The target is an Rrf2 family transcriptional regulator from Candidatus Glassbacteria. Its site comprises the helical residues around R29 and from Q39 to R51, a loop from R59 to R61, and the strand residue F65.

Target sequence: MLSQTGQYALRAMGRLAAWSEDGKYHLARSISRELGIPQQYLSKVLHALARKGLLDSQRGRQGGFRLSRPAGEISLHEVLDPLEDLSRFEECLLGGIVCSDSRSCVIHDKWGELREKYVSFLKNTKLNQLVISR

Starting binder, 80 residues: GEQDEQIRRVFAFLARWAREEGNERLARLFASLARRVAREPSLARRLLREVFEEARSIFSEEERDAYRVLEDFYYDIEDQ

Computed backbone of the complex, before any changes:
């Protein structure tokens, strides 16, 4: 369902959310070490998220990343949208041209309902809800 | 040692990323660097430093994210 990139992004953003109360920047290496994600891949993901305005980034040896907004204001959809092709869920489940015959209409409607629930879940779930342990 | 292999992996990663974006110039550059480190790991740190010092001439504005990934990695290696 989610690509490896999307999974890494959500895990990284969730960790930054857990660390967000101090306002400090966190190095890609530090996040990589906490999560067991290869640093260069994580750095690529974090810079992409920063370009989309979800993270502040700071250059240099003491730089890093932090959330640009409070964790409770950032949805999973916002994190995934720049990294996943969520528009593919607007296509027929069978991976082809949009359904045009009666034989395809039932699948189209059922897929649409599931897609709407999935997208709604992503839009209504915020980063502060990704706390792993309470 | 382990840093040499980390450097090779980052060069290979940058080569793959550049190819995915259709950037054959950077893909060839970083693939060549990865192969050179694989053949002679003792070159790894020198090659990384040279690429970092020439990064402004190697990376265009369209390649800014790749430059930032290299920069993050360079400082990480220097701090180890």
């Amino acid at each position: 369902m989610l690509s490896q990139t999307g999974q890494y992004a959500l895990r990284a953003m969730g960790r930054l959310a857990a660390w967000s109360e101090d306002g400090k920047y966190h190095l890609a290496r530090s996040i990589s070490r906490e999560l067991g994600i290869p640093q260069q891949y994580l750095s690529k993901v974090l810079h992409a998220l920063a370009r989309k305005g979800l993270l502040d980034s700071q250059r240099g040896r003491q730089g890093g990343f932090r959330l640009s907004r409070p964790a409770g204001e950032i949805s999973l959809h916002e994190v995934l949208d720049p990294l996943e092709d969520l528009s593919r869920f607007e296509e027929c489940l069978l991976g082809g041209i949009v359904c045009s015959d009666s034989r395809s209409c039932v699948i189209h409607d059922k897929w649409g309902e599931l897609r709407e629930k999935y997208v709604s879940f992503l839009k209504n779930t915020k980063l502060n809800q990704l706390v792993i342990s309470r | 040692g382990e840093q040499d292999e980390q450097i090779r992996r980052v060069f290979a990663f940058l080569a793959r990323w550049a190819r995915e974006e259709g950037n054959e110039r950077l893909a060839r550059l970083f693939a060549s660097l990865a192969r050179r480190v694989a053949r002679e790991p003792s070159l790894a740190r020198r090659l990384l430093r040279e690429v970092f010092e020439e990064a402004r001439s190697i990376f265009s504005e369209e390649e800014r994210d790749a430059y930032r990934v290299l920069e993050d990695f360079y400082y990480d290696i220097e701090d180890q």

The binder meets this site through its helices 1 and 4. All structures and binding changes here are computed, and none is confirmed by measurement.

## Variant 1: V10Y, W17R

In helix 1, V10 rests against target Q40 and W17 against target K44. Carrying V10Y and W17R, the binder is predicted to attach far less firmly. No reliable complex emerges. Arginine beside a lysine may be repelled, though tyrosine's bulk could also contribute. The starting design remains the running best.

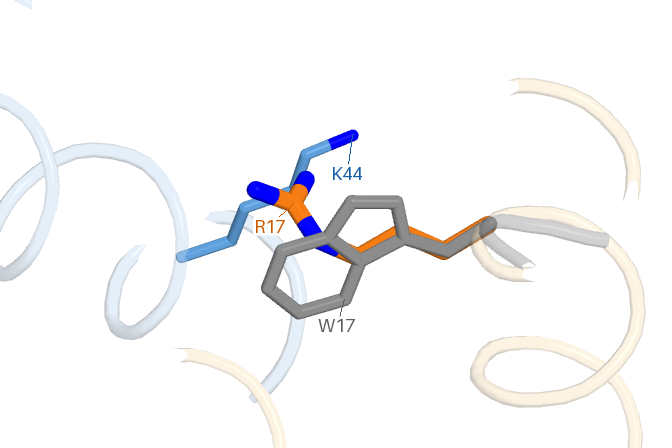
W17R near target K44, overlaid on the earlier pose, with the old side chain gray, the new one orange and target residues blue. The close-ups each come from a single predicted structure, whose polar contacts are dashed; a bond that most other predictions lack is treated as absent in the text.

## Variant 2: Q6D

Q6, in helix 1, has no lasting contact with the target. Judged against the running best, the Q6D variant's predicted hold is looser. Aspartate finds no steady partner either, so the contacts do not explain the loss. Q6 stays.

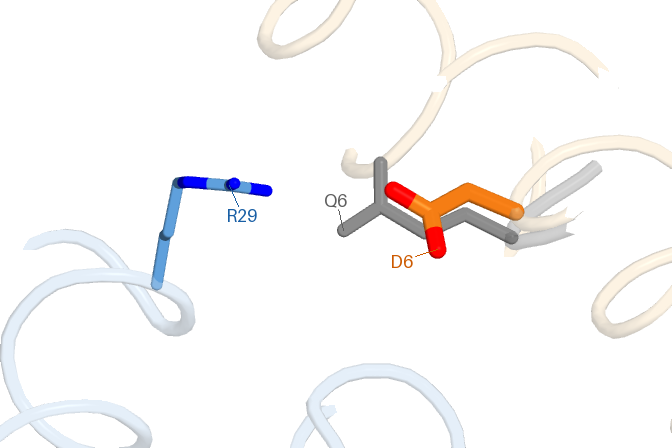
Q6D with target R29.

## Variant 3: E20Y

E20, in helix 1, grazes target K44. E20Y is expected to lower affinity sharply, and is dropped. The binder has no dependable placement, perhaps because a bulky neutral ring replaces a charge that complements the lysine.

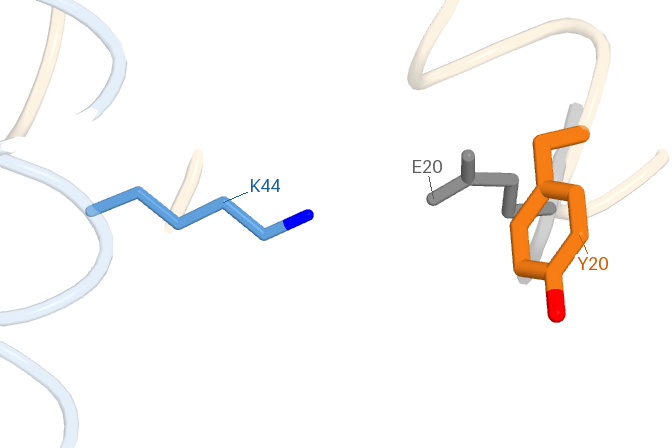
E20Y with target K44.

## Variant 4: A66M, R68M

In helix 4, A66 makes no steady target contact, while R68 lies against target H47 and the similarly charged R59. Our model estimates that A66M and R68M boost binding, giving a new running best.

M68 keeps the H47 contact and M66 stays off the target, while binder E78 loses its salt bridge to target R61. Relief of charge repulsion is a plausible reason for the gain, but neither edit is tested alone.

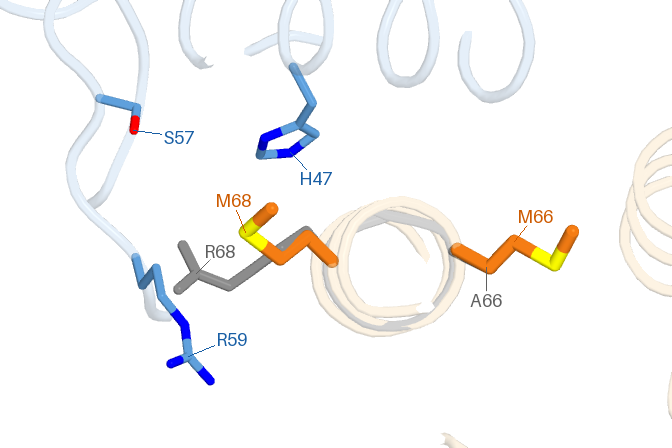
R68M and A66M with target H47, S57 and R59.

## Variant 5: F13Y, E71D, F73Q

F13, in helix 1, nestles against target Q40, Y41 and K44. In helix 4, E71 forms a salt bridge with target R59, and F73 brushes target Q39. Carrying F13Y, E71D and F73Q, the binder is predicted to attach much less firmly.

Its position becomes uncertain. An added hydroxyl in a snug spot, a shorter acid or a lost ring could each be responsible. None is kept.

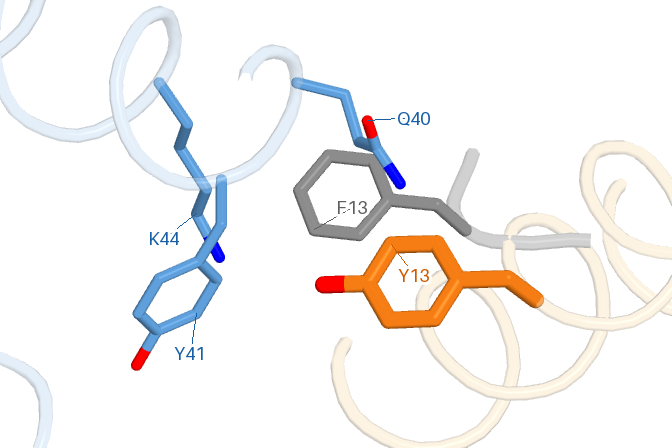
F13Y, overlaid on the earlier pose, with target Q40, Y41 and K44.

## Variant 6: V10K, F73L

V10 sits against target Q40, and F73 just reaches target Q39. Against the running best, the V10K and F73L variant's modelled hold is looser, so both are discarded.

K10 only skims target Q39 and Q40, and L73 has no steady contact. The binder shifts, gaining contacts with target H47, R51 and S57, but F13 leaves target Y41 and V69 leaves target Q40 and S43. The new contacts apparently fail to compensate for the lost packing.

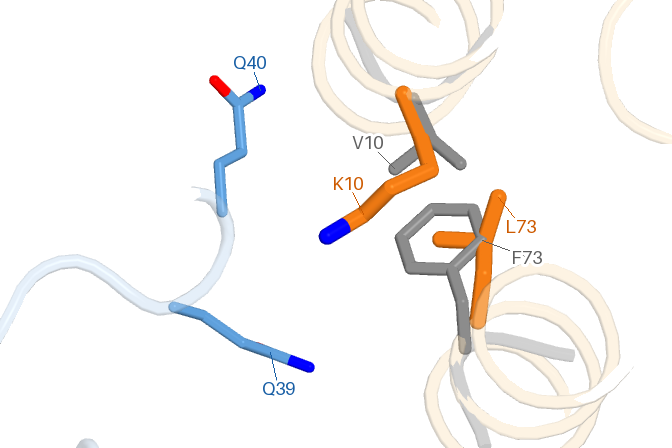
V10K and F73L with target Q39 and Q40, the old binder overlaid on the new pose.

## Variant 7: W17Y, E20F, E71Q

W17 lies against target K44, E20 grazes it, and E71 pairs with target R59. W17Y, E20F and E71Q are expected to lower affinity greatly, and are set aside. No trustworthy arrangement results. Removing acids that face a positive surface may be costly, although the smaller ring at 17 could matter too.

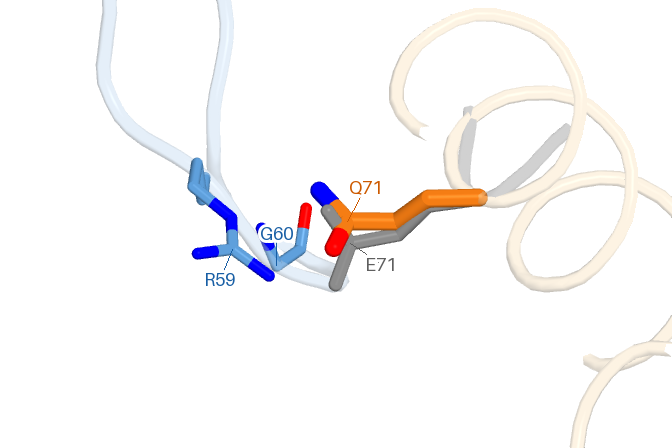
E71Q, overlaid on the earlier pose, with target R59 and G60.

## Variant 8: D72S, E78N

In helix 4, D72 hydrogen-bonds to target S43 and H47, while E78 lightly touches target R61. Our model estimates that D72S and E78N severely diminish binding. It cannot place the binder reliably. Serine may be too short to bridge the aspartate's partners, but both edits also remove negative charge. Both acids stay.

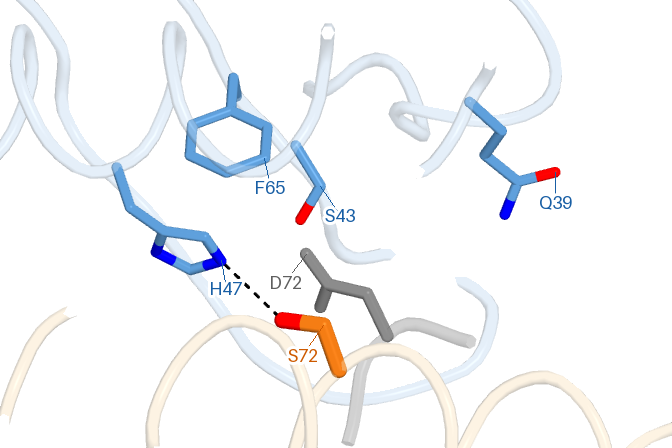
D72S with target Q39, S43, H47 and F65.

## Variant 9: M68Y

M68 rests on target H47. Carrying M68Y, the binder is predicted to attach more firmly, and this becomes the running best. Tyrosine contacts both target H47 and R59. Its broad, neutral ring probably restores the reach of the original arginine without the repulsion.

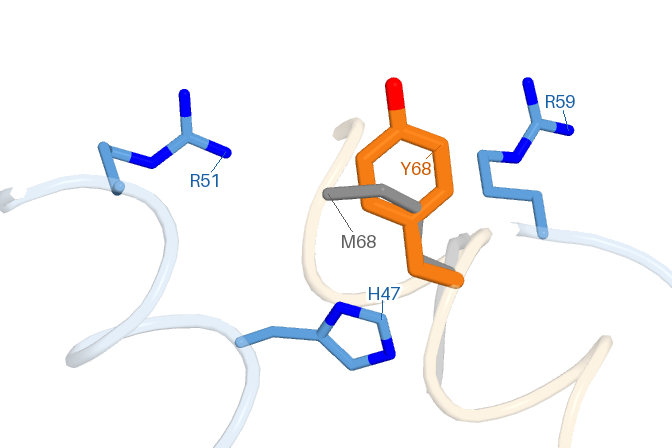
M68Y with target H47, R51 and R59.

## Variant 10: R64E, F73H

R64, in helix 4, sits near the positive target R51, and F73 brushes target Q39. Against the running best, the R64E and F73H variant's predicted hold is far looser.

E64 gains a salt bridge to R51, and H73 presses against target Q39 and Q40, but binder V10 and V69 both lose Q40. The disturbed packing may outweigh the new charge pair. Neither edit is retained.

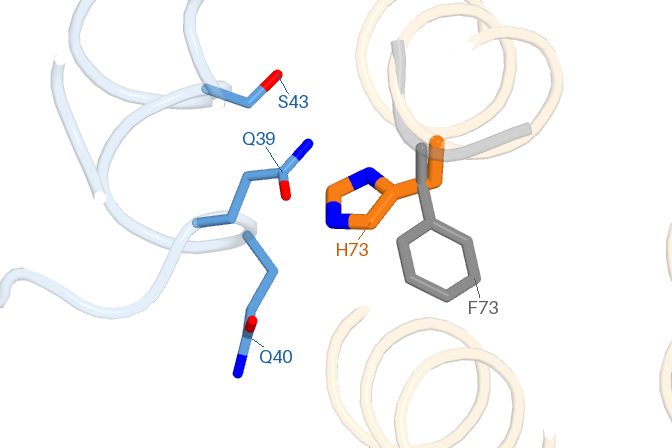
F73H with target Q39, Q40 and S43.

## Variant 11: R9Q

R9, in helix 1, makes glancing contact with target Q40. R9Q is expected to leave affinity roughly intact, and the running best stands. Q9 touches just as lightly, suggesting a peripheral position. New contacts from binder D72's backbone to target Q39 and from binder D79 to target R29 bring no evident benefit.

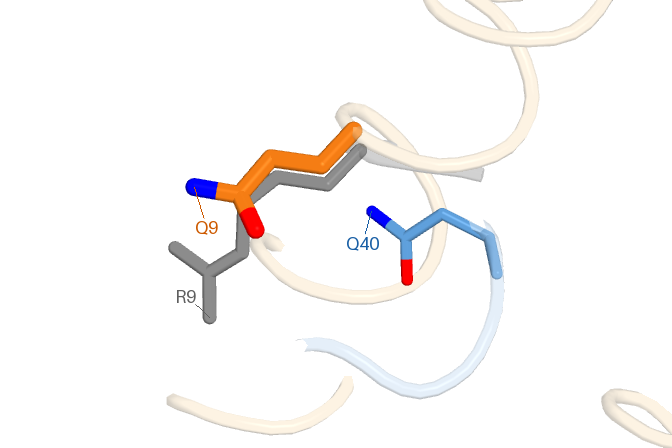
R9Q with target Q40.

## Variant 12: Y68N, E71D

Y68 spans target H47 and R59, while E71 both leans on R59 and pairs with its charge. Our model estimates that Y68N and E71D greatly diminish binding, so neither is kept.

N68 reaches only H47, and D71 retains the salt bridge without the packing. Binder V10 also loses target Q40. The shorter side chains probably leave R59 poorly covered.

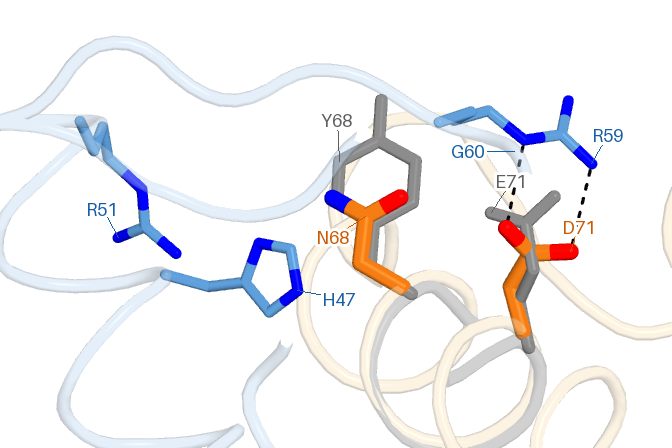
Y68N and E71D with target H47, R51, R59 and G60.

## Variant 13: F13N, D65Q, Q80S

F13 contacts target Q40, Y41 and K44; D65, in helix 4, forms a salt bridge with target R51; and the terminal Q80 has no steady partner. Carrying F13N, D65Q and Q80S, the binder is predicted to attach far less firmly.

Only faint contacts replace these: N13 with target Q40, Q65 with target H47, A48 and R51, and S80 with target R29. Losing the ring and the charge pair together likely explains the drop. The running best is unchanged.

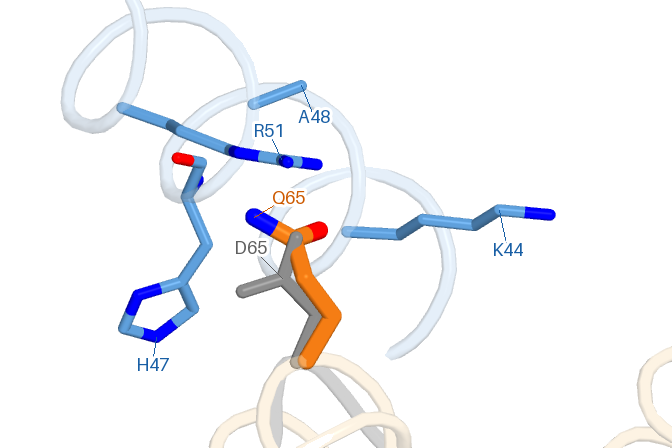
D65Q with target K44, H47, A48 and R51.

## Variant 14: V10F, Y67T, D76S

V10 contacts target Q40. In helix 4, Y67 hydrogen-bonds to target R59, and D76 forms a salt bridge with target R29. Against the running best, the V10F, Y67T and D76S variant's computed hold is firmer, and all three are carried forward.

F10 stays on Q40, while T67 makes no steady contact. S76 still touches R29 and hydrogen-bonds to target Q39, as does binder D72's backbone. A closer fit around Q39 and Q40 may help, but no single edit can be credited.

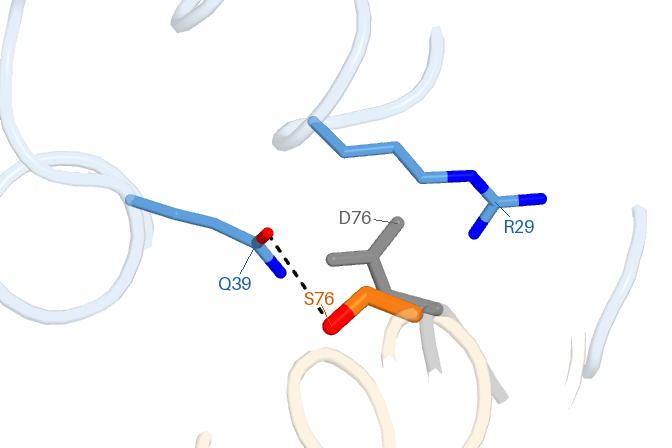
D76S with target R29 and Q39.

## Variant 15: F13L, Y75F, D79E

F13 lies against target Q40, Y41 and K44. In helix 4, Y75 covers target G60 and R61, and D79 forms salt bridges with target R29 and R61. F13L, Y75F and D79E are expected to lower affinity substantially, and are dropped.

F75 preserves its contacts, but L13 keeps only Q40 and E79 only R29. Binder W17 gains target Q40 and Y41, F73 gains Q40, and E20 loses a salt bridge to target K44. Leucine may fill the ring's space poorly, and glutamate may be too long to engage both arginines.

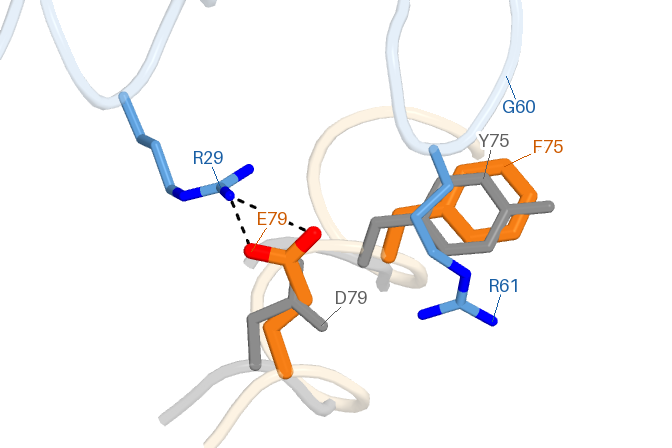
Y75F and D79E with target R29, G60 and R61.

## Variant 16: R16Q, Y68L, S76D

R16, in helix 1, hydrogen-bonds to target Y41. Y68 spans target H47 and R59, and S76 contacts target R29 and Q39. Our model estimates that R16Q, Y68L and S76D barely change binding, so the running best stands.

Q16 loses Y41, while L68 and D76 touch the same residues as their predecessors. Binder D72's backbone bond to Q39 disappears, and binder R64 nears target R59. Leucine seems an adequate substitute at 68, though opposing effects could be cancelling.

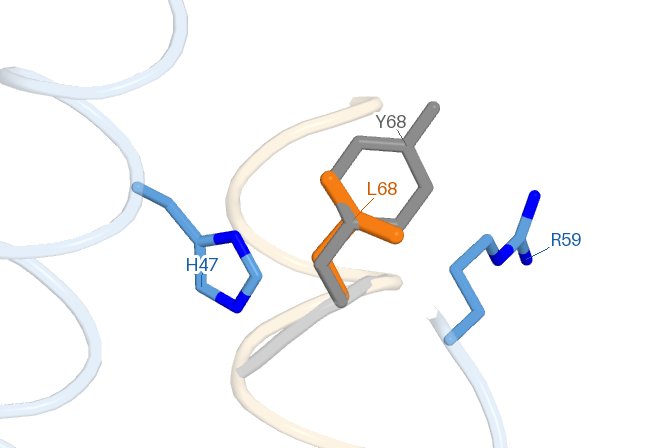
Y68L with target H47 and R59.

## What this target wants

The overall best is variant 14, which differs from the start by V10F, A66M, Y67T, R68Y and D76S. Its interface is modelled with confidence, and its predicted binding is far stronger than the starting design's.

Final binder: GEQDEQIRRFFAFLARWAREEGNERLARLFASLARRVAREPSLARRLLREVFEEARSIFSEEERDMTYVLEDFYYSIEDQ

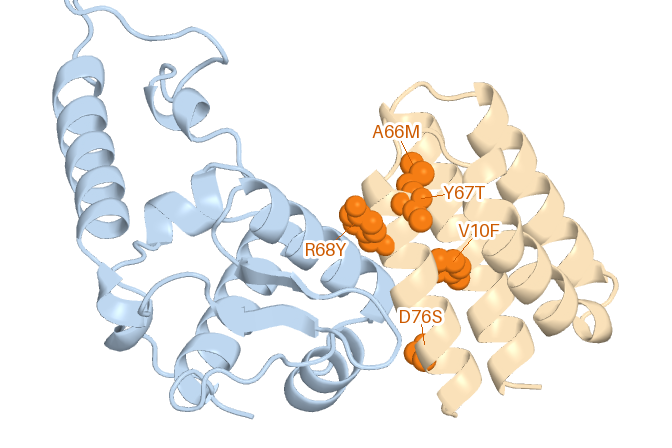
The final complex, with the target pale blue, the binder pale orange and side chains that differ from the start as orange spheres.

The predictions favor a nonpolar patch against target Q40, Y41, S43 and K44, supplied by binder F10, F13, W17 and V69. Every variant replacing F13 or W17 fares much worse, though always with other edits present. At binder position 68, they favor a sizeable uncharged side chain, such as tyrosine or possibly leucine, spanning target H47 and R59. Binder Y75 covers the neighboring loop.

Around this packing, the favored design sets acids against the target's positive charges: E20 with target K44, D65 with target R51, E71 with target R59, and D79 with target R29 and R61. Binder D72 adds hydrogen bonds to target S43 and H47. Positions 9 and 76 appear more tolerant.

The predictions argue against positive charge at 10, 17 or 68, small polar residues at 13 or 68, rings at 20, and added salt bridges that come at the expense of packing around target Q40. Most of these cautions rest on combined edits.